The target was an archaeal NYN domain-containing protein.

Target sequence: MSSRAERIAVFLDFKTFNQLEMLSDLMEKLRGMGRIIRATLFIGQDEISSARDYLPEIAKLGLEPVVTVFSKGVKATLDVVESCYREDLSVLVLGWSDDSLLPPLLEVRERKKIWMITREGEPLEDIRKIADKVIEFEER

Starting nanobody, numbered sequentially along the chain: QVQLQESGGGLVQPGGSLRLSCAASGDISEKSDIGWYRQSPGKQRELVATIFKSGYFLHVYSVKGRFTISRENAKNAWYLQMNSLKPEDTGVYYCHAFIPFGRDSWGQGTQVTVSS

The predicted pose of the binder on its target:
Amino acid sequence: MSSRAERIAVFLDFKTFNQLEMLSDLMEKLRGMGRIIRATLFIGQDEISSARDYLPEIAKLGLEPVVTVFSKGVKATLDVVESCYREDLSVLVLGWSDDSLLPPLLEVRERKKIWMITREGEPLEDIRKIADKVIEFEER
Amino acid sequence: QVQLQESGGGLVQPGGSLRLSCAASGDISEKSDIGWYRQSPGKQRELVATIFKSGYFLHVYSVKGRFTISRENAKNAWYLQMNSLKPEDTGVYYCHAFIPFGRDSWGQGTQVTVSS
Repeated sequence: MSSRAERIAVFLDFKTFNQLEMLSDLMEKLRGMGRIIRATLFIGQDEISSARDYLPEIAKLGLEPVVTVFSKGVKATLDVVESCYREDLSVLVLGWSDDSLLPPLLEVRERKKIWMITREGEPLEDIRKIADKVIEFEER
Repeated sequence: QVQLQESGGGLVQPGGSLRLSCAASGDISEKSDIGWYRQSPGKQRELVATIFKSGYFLHVYSVKGRFTISRENAKNAWYLQMNSLKPEDTGVYYCHAFIPFGRDSWGQGTQVTVSS
């Protein structure tokens, strides 16, 4: 039994996590694994129509929706790098659809633990290698 | 309060199999998440696998293809089939249920030892 909960920042890609039930399940599980200090769901411009009806429910789950005009990878990189210097955080949790976060994660791993949340079939082999923990979702 | 009891642990050689069972003393709603955690010596308890009430499955990647979680609602029970066991799977395995509105139930644990 843990005497100290991990302090978690969560960074999710809507391309991977675009179903409300999955987001709800993930957030509930993460609250059992540590204290969530911040949680962000990154939504690309091409995904706005798919996400629009979900935004109120996303907020109720404790996720801050961030709509990006140009590049989710660039915005997430900035947020991840900023978070690795926060003393109130111990773990960065990433649910990402591609390897665009690999370069910043190579630097961040020196400062924070990295937990990776994946979906079955996602080819994120290089990022899996740098994570301290990898957890995978399957379809029912 | 629901009480959970694990069974099926033991000593097994590498490459072997075990099936863990969790029996609940009270009715576990189909609206509860259920699963398994494990704790290795000197380490924190970690997630192994979960079946969410939504039907999604979650597992730690290191058990992919080796462990299978299943649920039997009629018997108020769930299971962890562990195949191709490795020494790093050694630990105390706890069944777990998360009941809506933040209530957790934990079993007392069953020892699994994988040793040649």

Nothing here was measured: every structure and every effect on binding is a prediction.

The first variant was Y56→N/D104→Q. In CDR2, Y56 had hydrogen-bonded to target Q19 and rested against E21, M22, F137 and E139, while D104 in CDR3 had no stable contact. With these swaps in place, predicted binding rose, and the variant became the template, the best design so far. N56 still touched target F137 and hydrogen-bonded to D25 and the R140 backbone; Q104 stayed unengaged. A small amide may suit this polar spot, though removing a negative charge could also have helped.

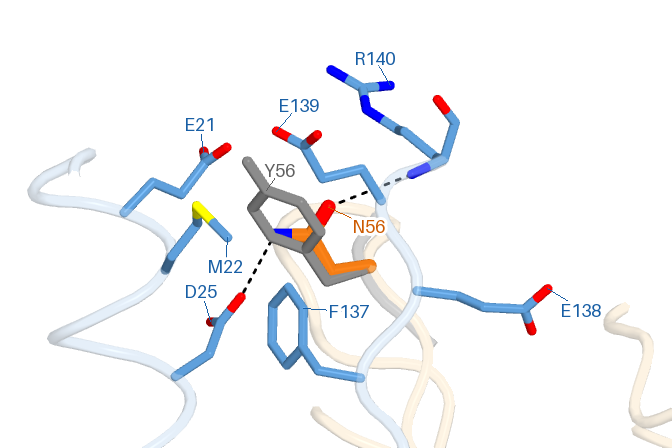
Y56→N near target D25, F137 and R140, with the old side chain gray, the new one orange and the target blue. These views use one predicted model apiece and draw its polar contacts as dashes; the discussion ignores those that don't recur across predictions.

Next came D33→K/L58→M/F98→K. D33 in CDR1 had sat near the like-charged target E28, L58 against target K29, I135 and F137, and F98 against E28. Through these swaps, modelled affinity fell sharply. No reliable binding pose emerged, perhaps because flexible side chains replaced two well-seated hydrophobic ones.

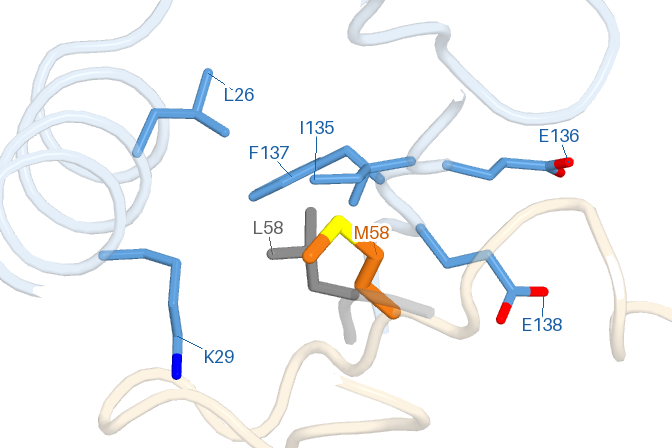
L58→M, overlaid on the template's pose, near target K29, I135 and F137.

D33→L/K53→R/F57→R removed the same aspartate, altered K53, which had a salt bridge to target E28, and replaced F57, which lay against target E138 and paired with its backbone. Against the template, this was predicted to be a far poorer binder. Its placement was uncertain, and no single swap could be blamed.

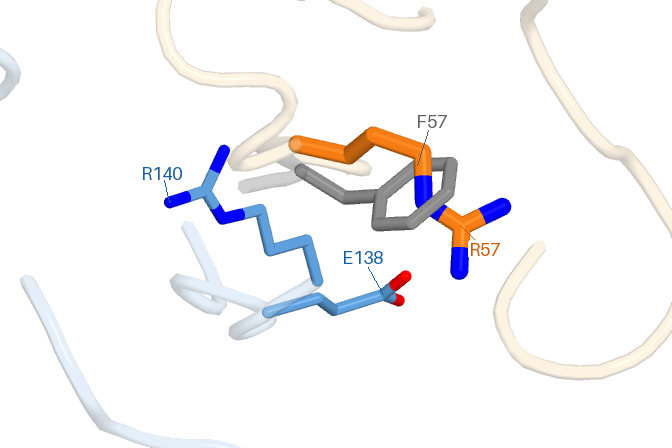
F57→R near target E138 and R140.

K31→I/D33→F/F57→R revisited D33, beside target E28, and F57, on E138; the binder's K31 had no lasting contact. The combination was predicted to enhance affinity and became the template. F33 lay against target E28 and K29, R57 kept the backbone pairing and added a salt bridge to E138, and I31 remained unengaged. The binder's F98 also reached target R31 and G32, although K53 lost its salt bridge. Less repulsion and a new charge pair plausibly helped, but their shares were unresolved.

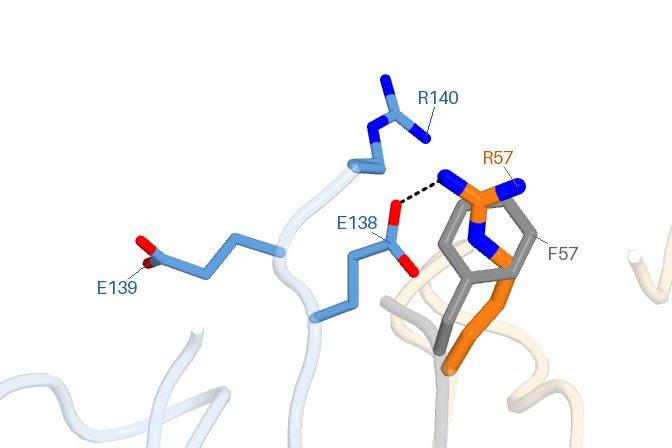
F57→R near target E138, E139 and R140.

T50→E/F52→N/N56→R changed three CDR2 residues. T50 had hydrogen-bonded to target K29, F52 had covered D25 and K29, and N56 had linked D25 to the R140 backbone. Expected affinity stood far below the template's. There was no convincing pose, possibly because two longer side chains crowded the site while an aromatic contact disappeared.

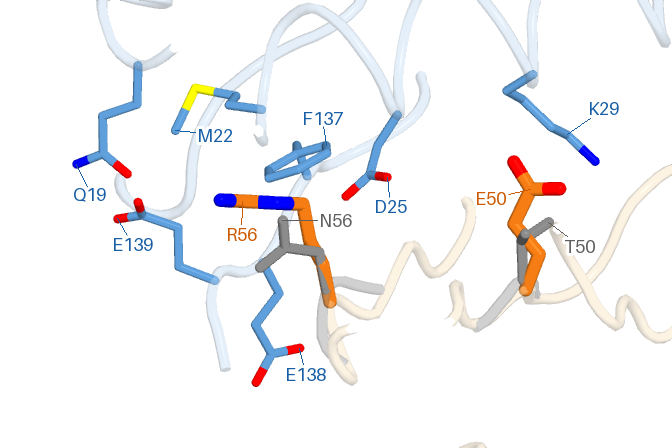
N56→R and T50→E, overlaid on the template's pose, near target D25, K29 and F137.

In F52→R/S54→L/F98→W, F52 had lain on target D25 and K29, S54 had touched E21 and hydrogen-bonded to D25 and R140, and F98 had met E28, R31 and G32. The computed call was much weaker binding. The complex could not be placed reliably. Leucine lacks serine's hydrogen-bonding hydroxyl, which may have been one cost among several.

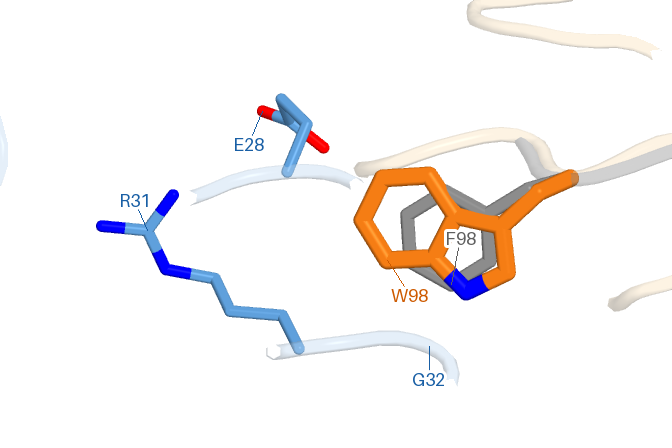
F98→W, overlaid on the template's pose, near target E28, R31 and G32.

R57→H replaced only the arginine that had paired with target E138 through both backbone and charge. With it in place, predicted binding fell steeply. H57 kept the backbone pairing, but an ordinary hydrogen bond replaced the salt bridge, and the binder's Y61 lost contact with target R128. Histidine is shorter and mostly neutral, which suggested that charge and reach mattered here.

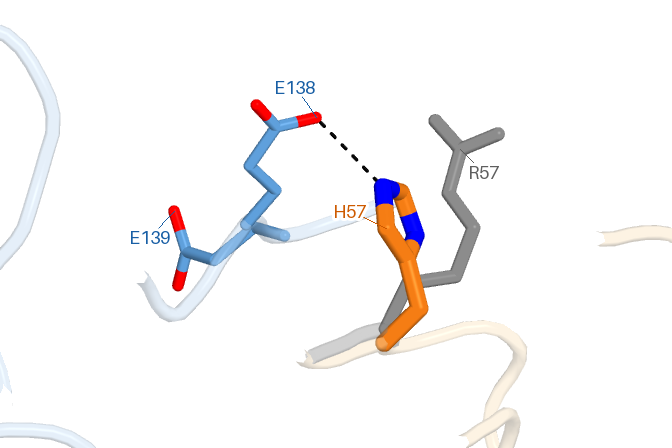
R57→H near target E138 and E139.

G55→E/L58→D introduced two acids. G55 had only grazed target R140, whereas L58 had nestled against K29, I135 and F137. This modification lowered modelled affinity greatly. No dependable pose was found; pressing a carboxylate against a hydrophobic patch, on an already acidic surface, was probably costly.

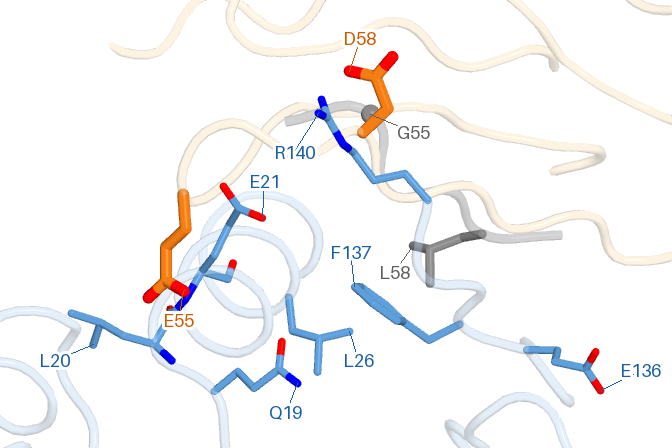
L58→D and G55→E, overlaid on the template's pose, near target E21, L26, F137 and R140.

F52→H/Q104→L changed the ring over target D25 and K29, along with a glutamine that just brushed G32. Relative to the template, a much poorer binder was predicted. Its orientation was unresolved. The smaller, more polar histidine may have covered the target helix less well, though it was not tested alone.

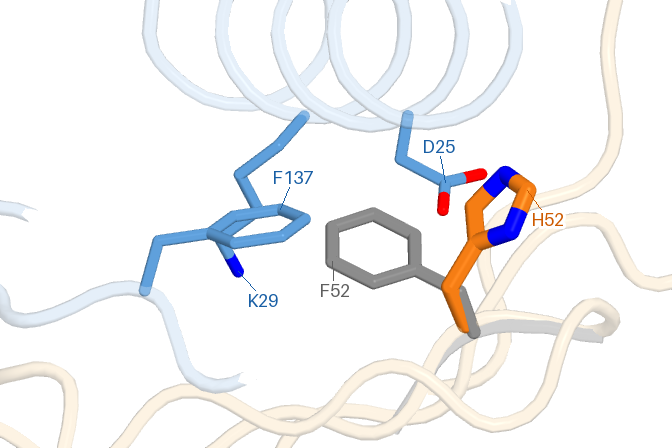
F52→H, overlaid on the template's pose, near target D25, K29 and F137.

S54→D/R57→Y/H59→Y altered the hydrogen bond donor to target D25, the salt bridge partner of E138, and H59, whose backbone paired with E136. The set was predicted to be strongly affinity-reducing. It gave no trustworthy pose. An acid beside target E21 and D25, together with the lost positive charge, probably worsened the electrostatic match.

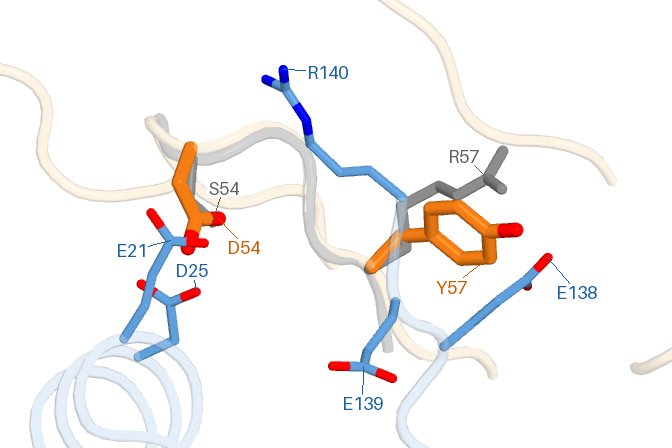
R57→Y and S54→D, overlaid on the template's pose, near target E21, D25 and E138.

H59→A trimmed a residue whose only steady contact in the template was its backbone pairing with target E136. Computed affinity afterward stood far below the template's. A59 kept that pairing, so the contacts did not explain the drop. Histidine had hydrogen-bonded to target E136 and E138 in the starting design, and such interactions may still have contributed intermittently.

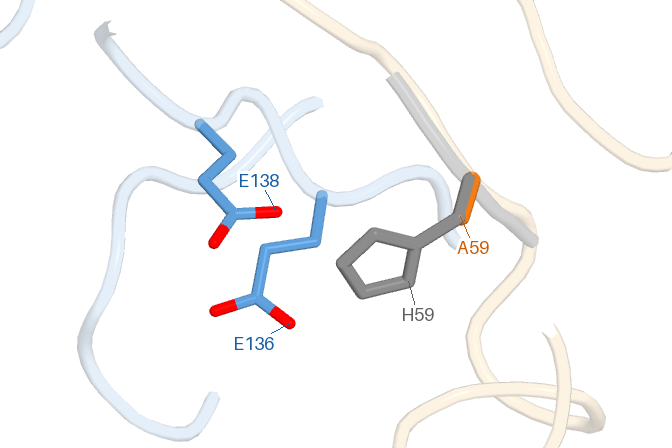
H59→A near target E136 and E138.

F52→L/S54→A/R57→K shrank the residues that had contacted target D25 and K29, E21 and D25, and E138, respectively. Binding was predicted to be greatly weakened. No pose was well supported. Although each swap was fairly conservative, losing a ring, a hydroxyl and a guanidinium group together may have been too much.

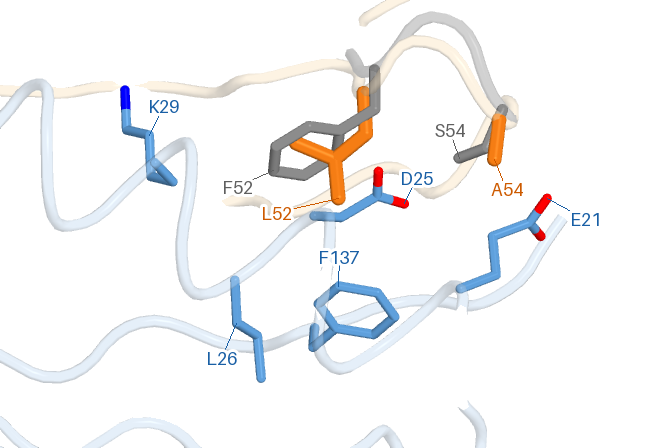
F52→L and S54→A, overlaid on the template's pose, near target E21, D25 and K29.

F101→S replaced a CDR3 residue with no persistent target contact. With serine in place, predicted binding rose, and this variant became the template. S101 made no steady contact either, so any benefit was presumably indirect, perhaps through the loop's conformation.

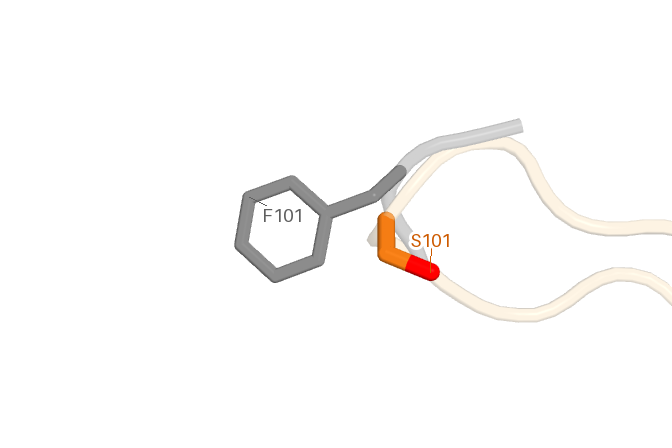
F101→S, with no target residue close enough to be drawn.

F52→K changed just the ring lying across target D25 and K29. Through this swap, expected affinity fell heavily. The nanobody had no credible placement. Lysine might have paired with target D25, but it lacked the flat hydrophobic face and brought a like charge toward K29.

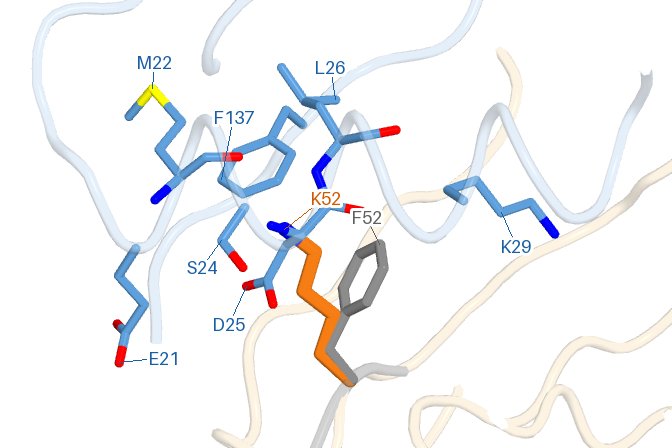
F52→K, overlaid on the template's pose, near target D25, K29 and F137.

F52→W put a larger ring at that same contact with target D25 and K29. Against the template, it was predicted to make a far poorer binder. The pose was again uncertain. Aromatic character was apparently insufficient, and the site seemed to favor phenylalanine's particular size and shape.

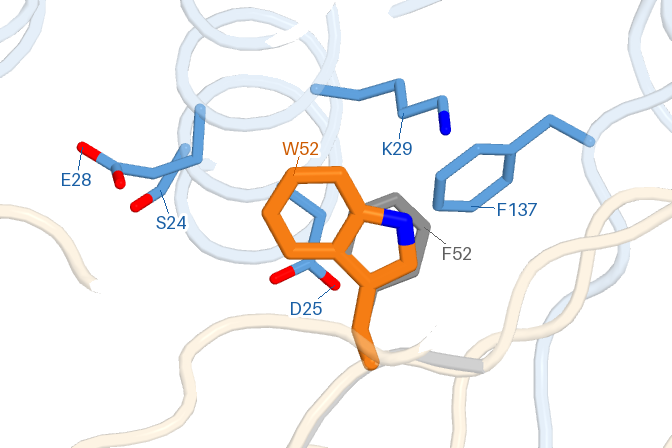
F52→W, overlaid on the template's pose, near target D25, E28 and K29.

In N56→Y/F98→L/Q104→E, N56 had contacted target D25, F137 and R140, F98 had rested on R31 and G32, and Q104 now hydrogen-bonded to the G32 backbone. These swaps were predicted to reduce affinity greatly. No firm pose emerged. Glutamate cannot donate a hydrogen bond as glutamine does, but the other two swaps could equally have been responsible.

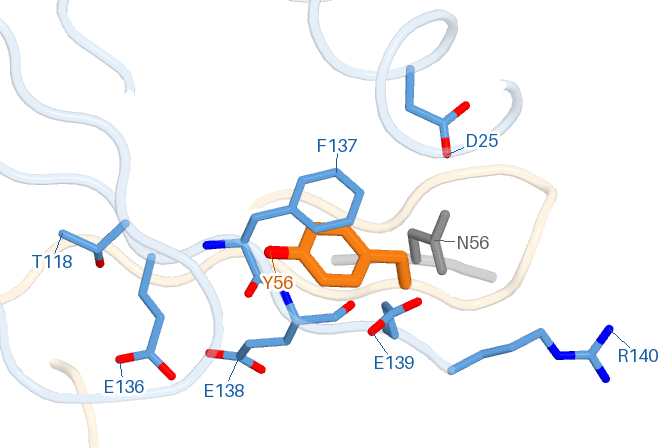
N56→Y, overlaid on the template's pose, near target D25, F137 and R140.

The best design overall carried K31→I/D33→F/Y56→N/F57→R/F101→S/D104→Q. It was predicted to bind far better than the starting nanobody, with a confidently modelled interface.

Final sequence: QVQLQESGGGLVQPGGSLRLSCAASGDISEISFIGWYRQSPGKQRELVATIFKSGNRLHVYSVKGRFTISRENAKNAWYLQMNSLKPEDTGVYYCHAFIPSGRQSWGQGTQVTVSS

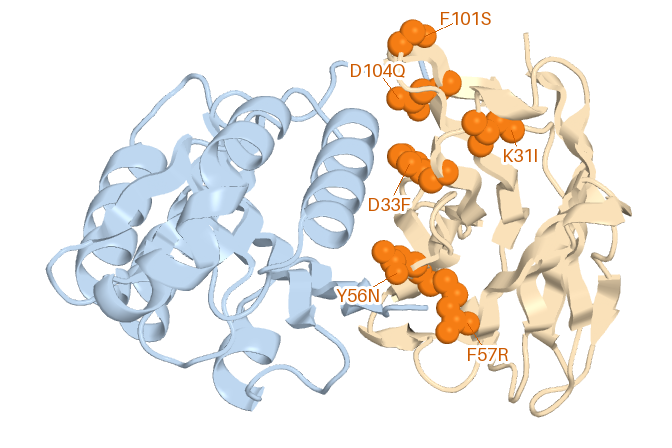
The final complex, with the target pale blue, the binder pale orange and the changed side chains as orange spheres.

The predictions favored a binder that gripped both a helix and a strand of this target, mainly through CDR2 and the neighboring framework. On the helix, the binder's F33, L47, F52 and L58 surrounded target K29, while Y37 and T50 hydrogen-bonded to it. The small polar S54 and N56 engaged target D25, and F98 and Q104 met the helix end at G32. Along the strand, the binder's R57, H59 and Y61 paired backbones with target E138, E136 and V134, reinforced by salt bridges from R57 and K64.

Single swaps gave the firmest support for phenylalanine at binder position 52, arginine at 57, histidine at 59 and serine over phenylalanine at 101. Less certainly, since these came from combined swaps, the predictions favored hydrophobic side chains at 33, 58 and 98 and neutral amides at 56 and 104. They argued against resizing F52, giving up the charge at 57, or adding acids opposite the target's aspartate and glutamates.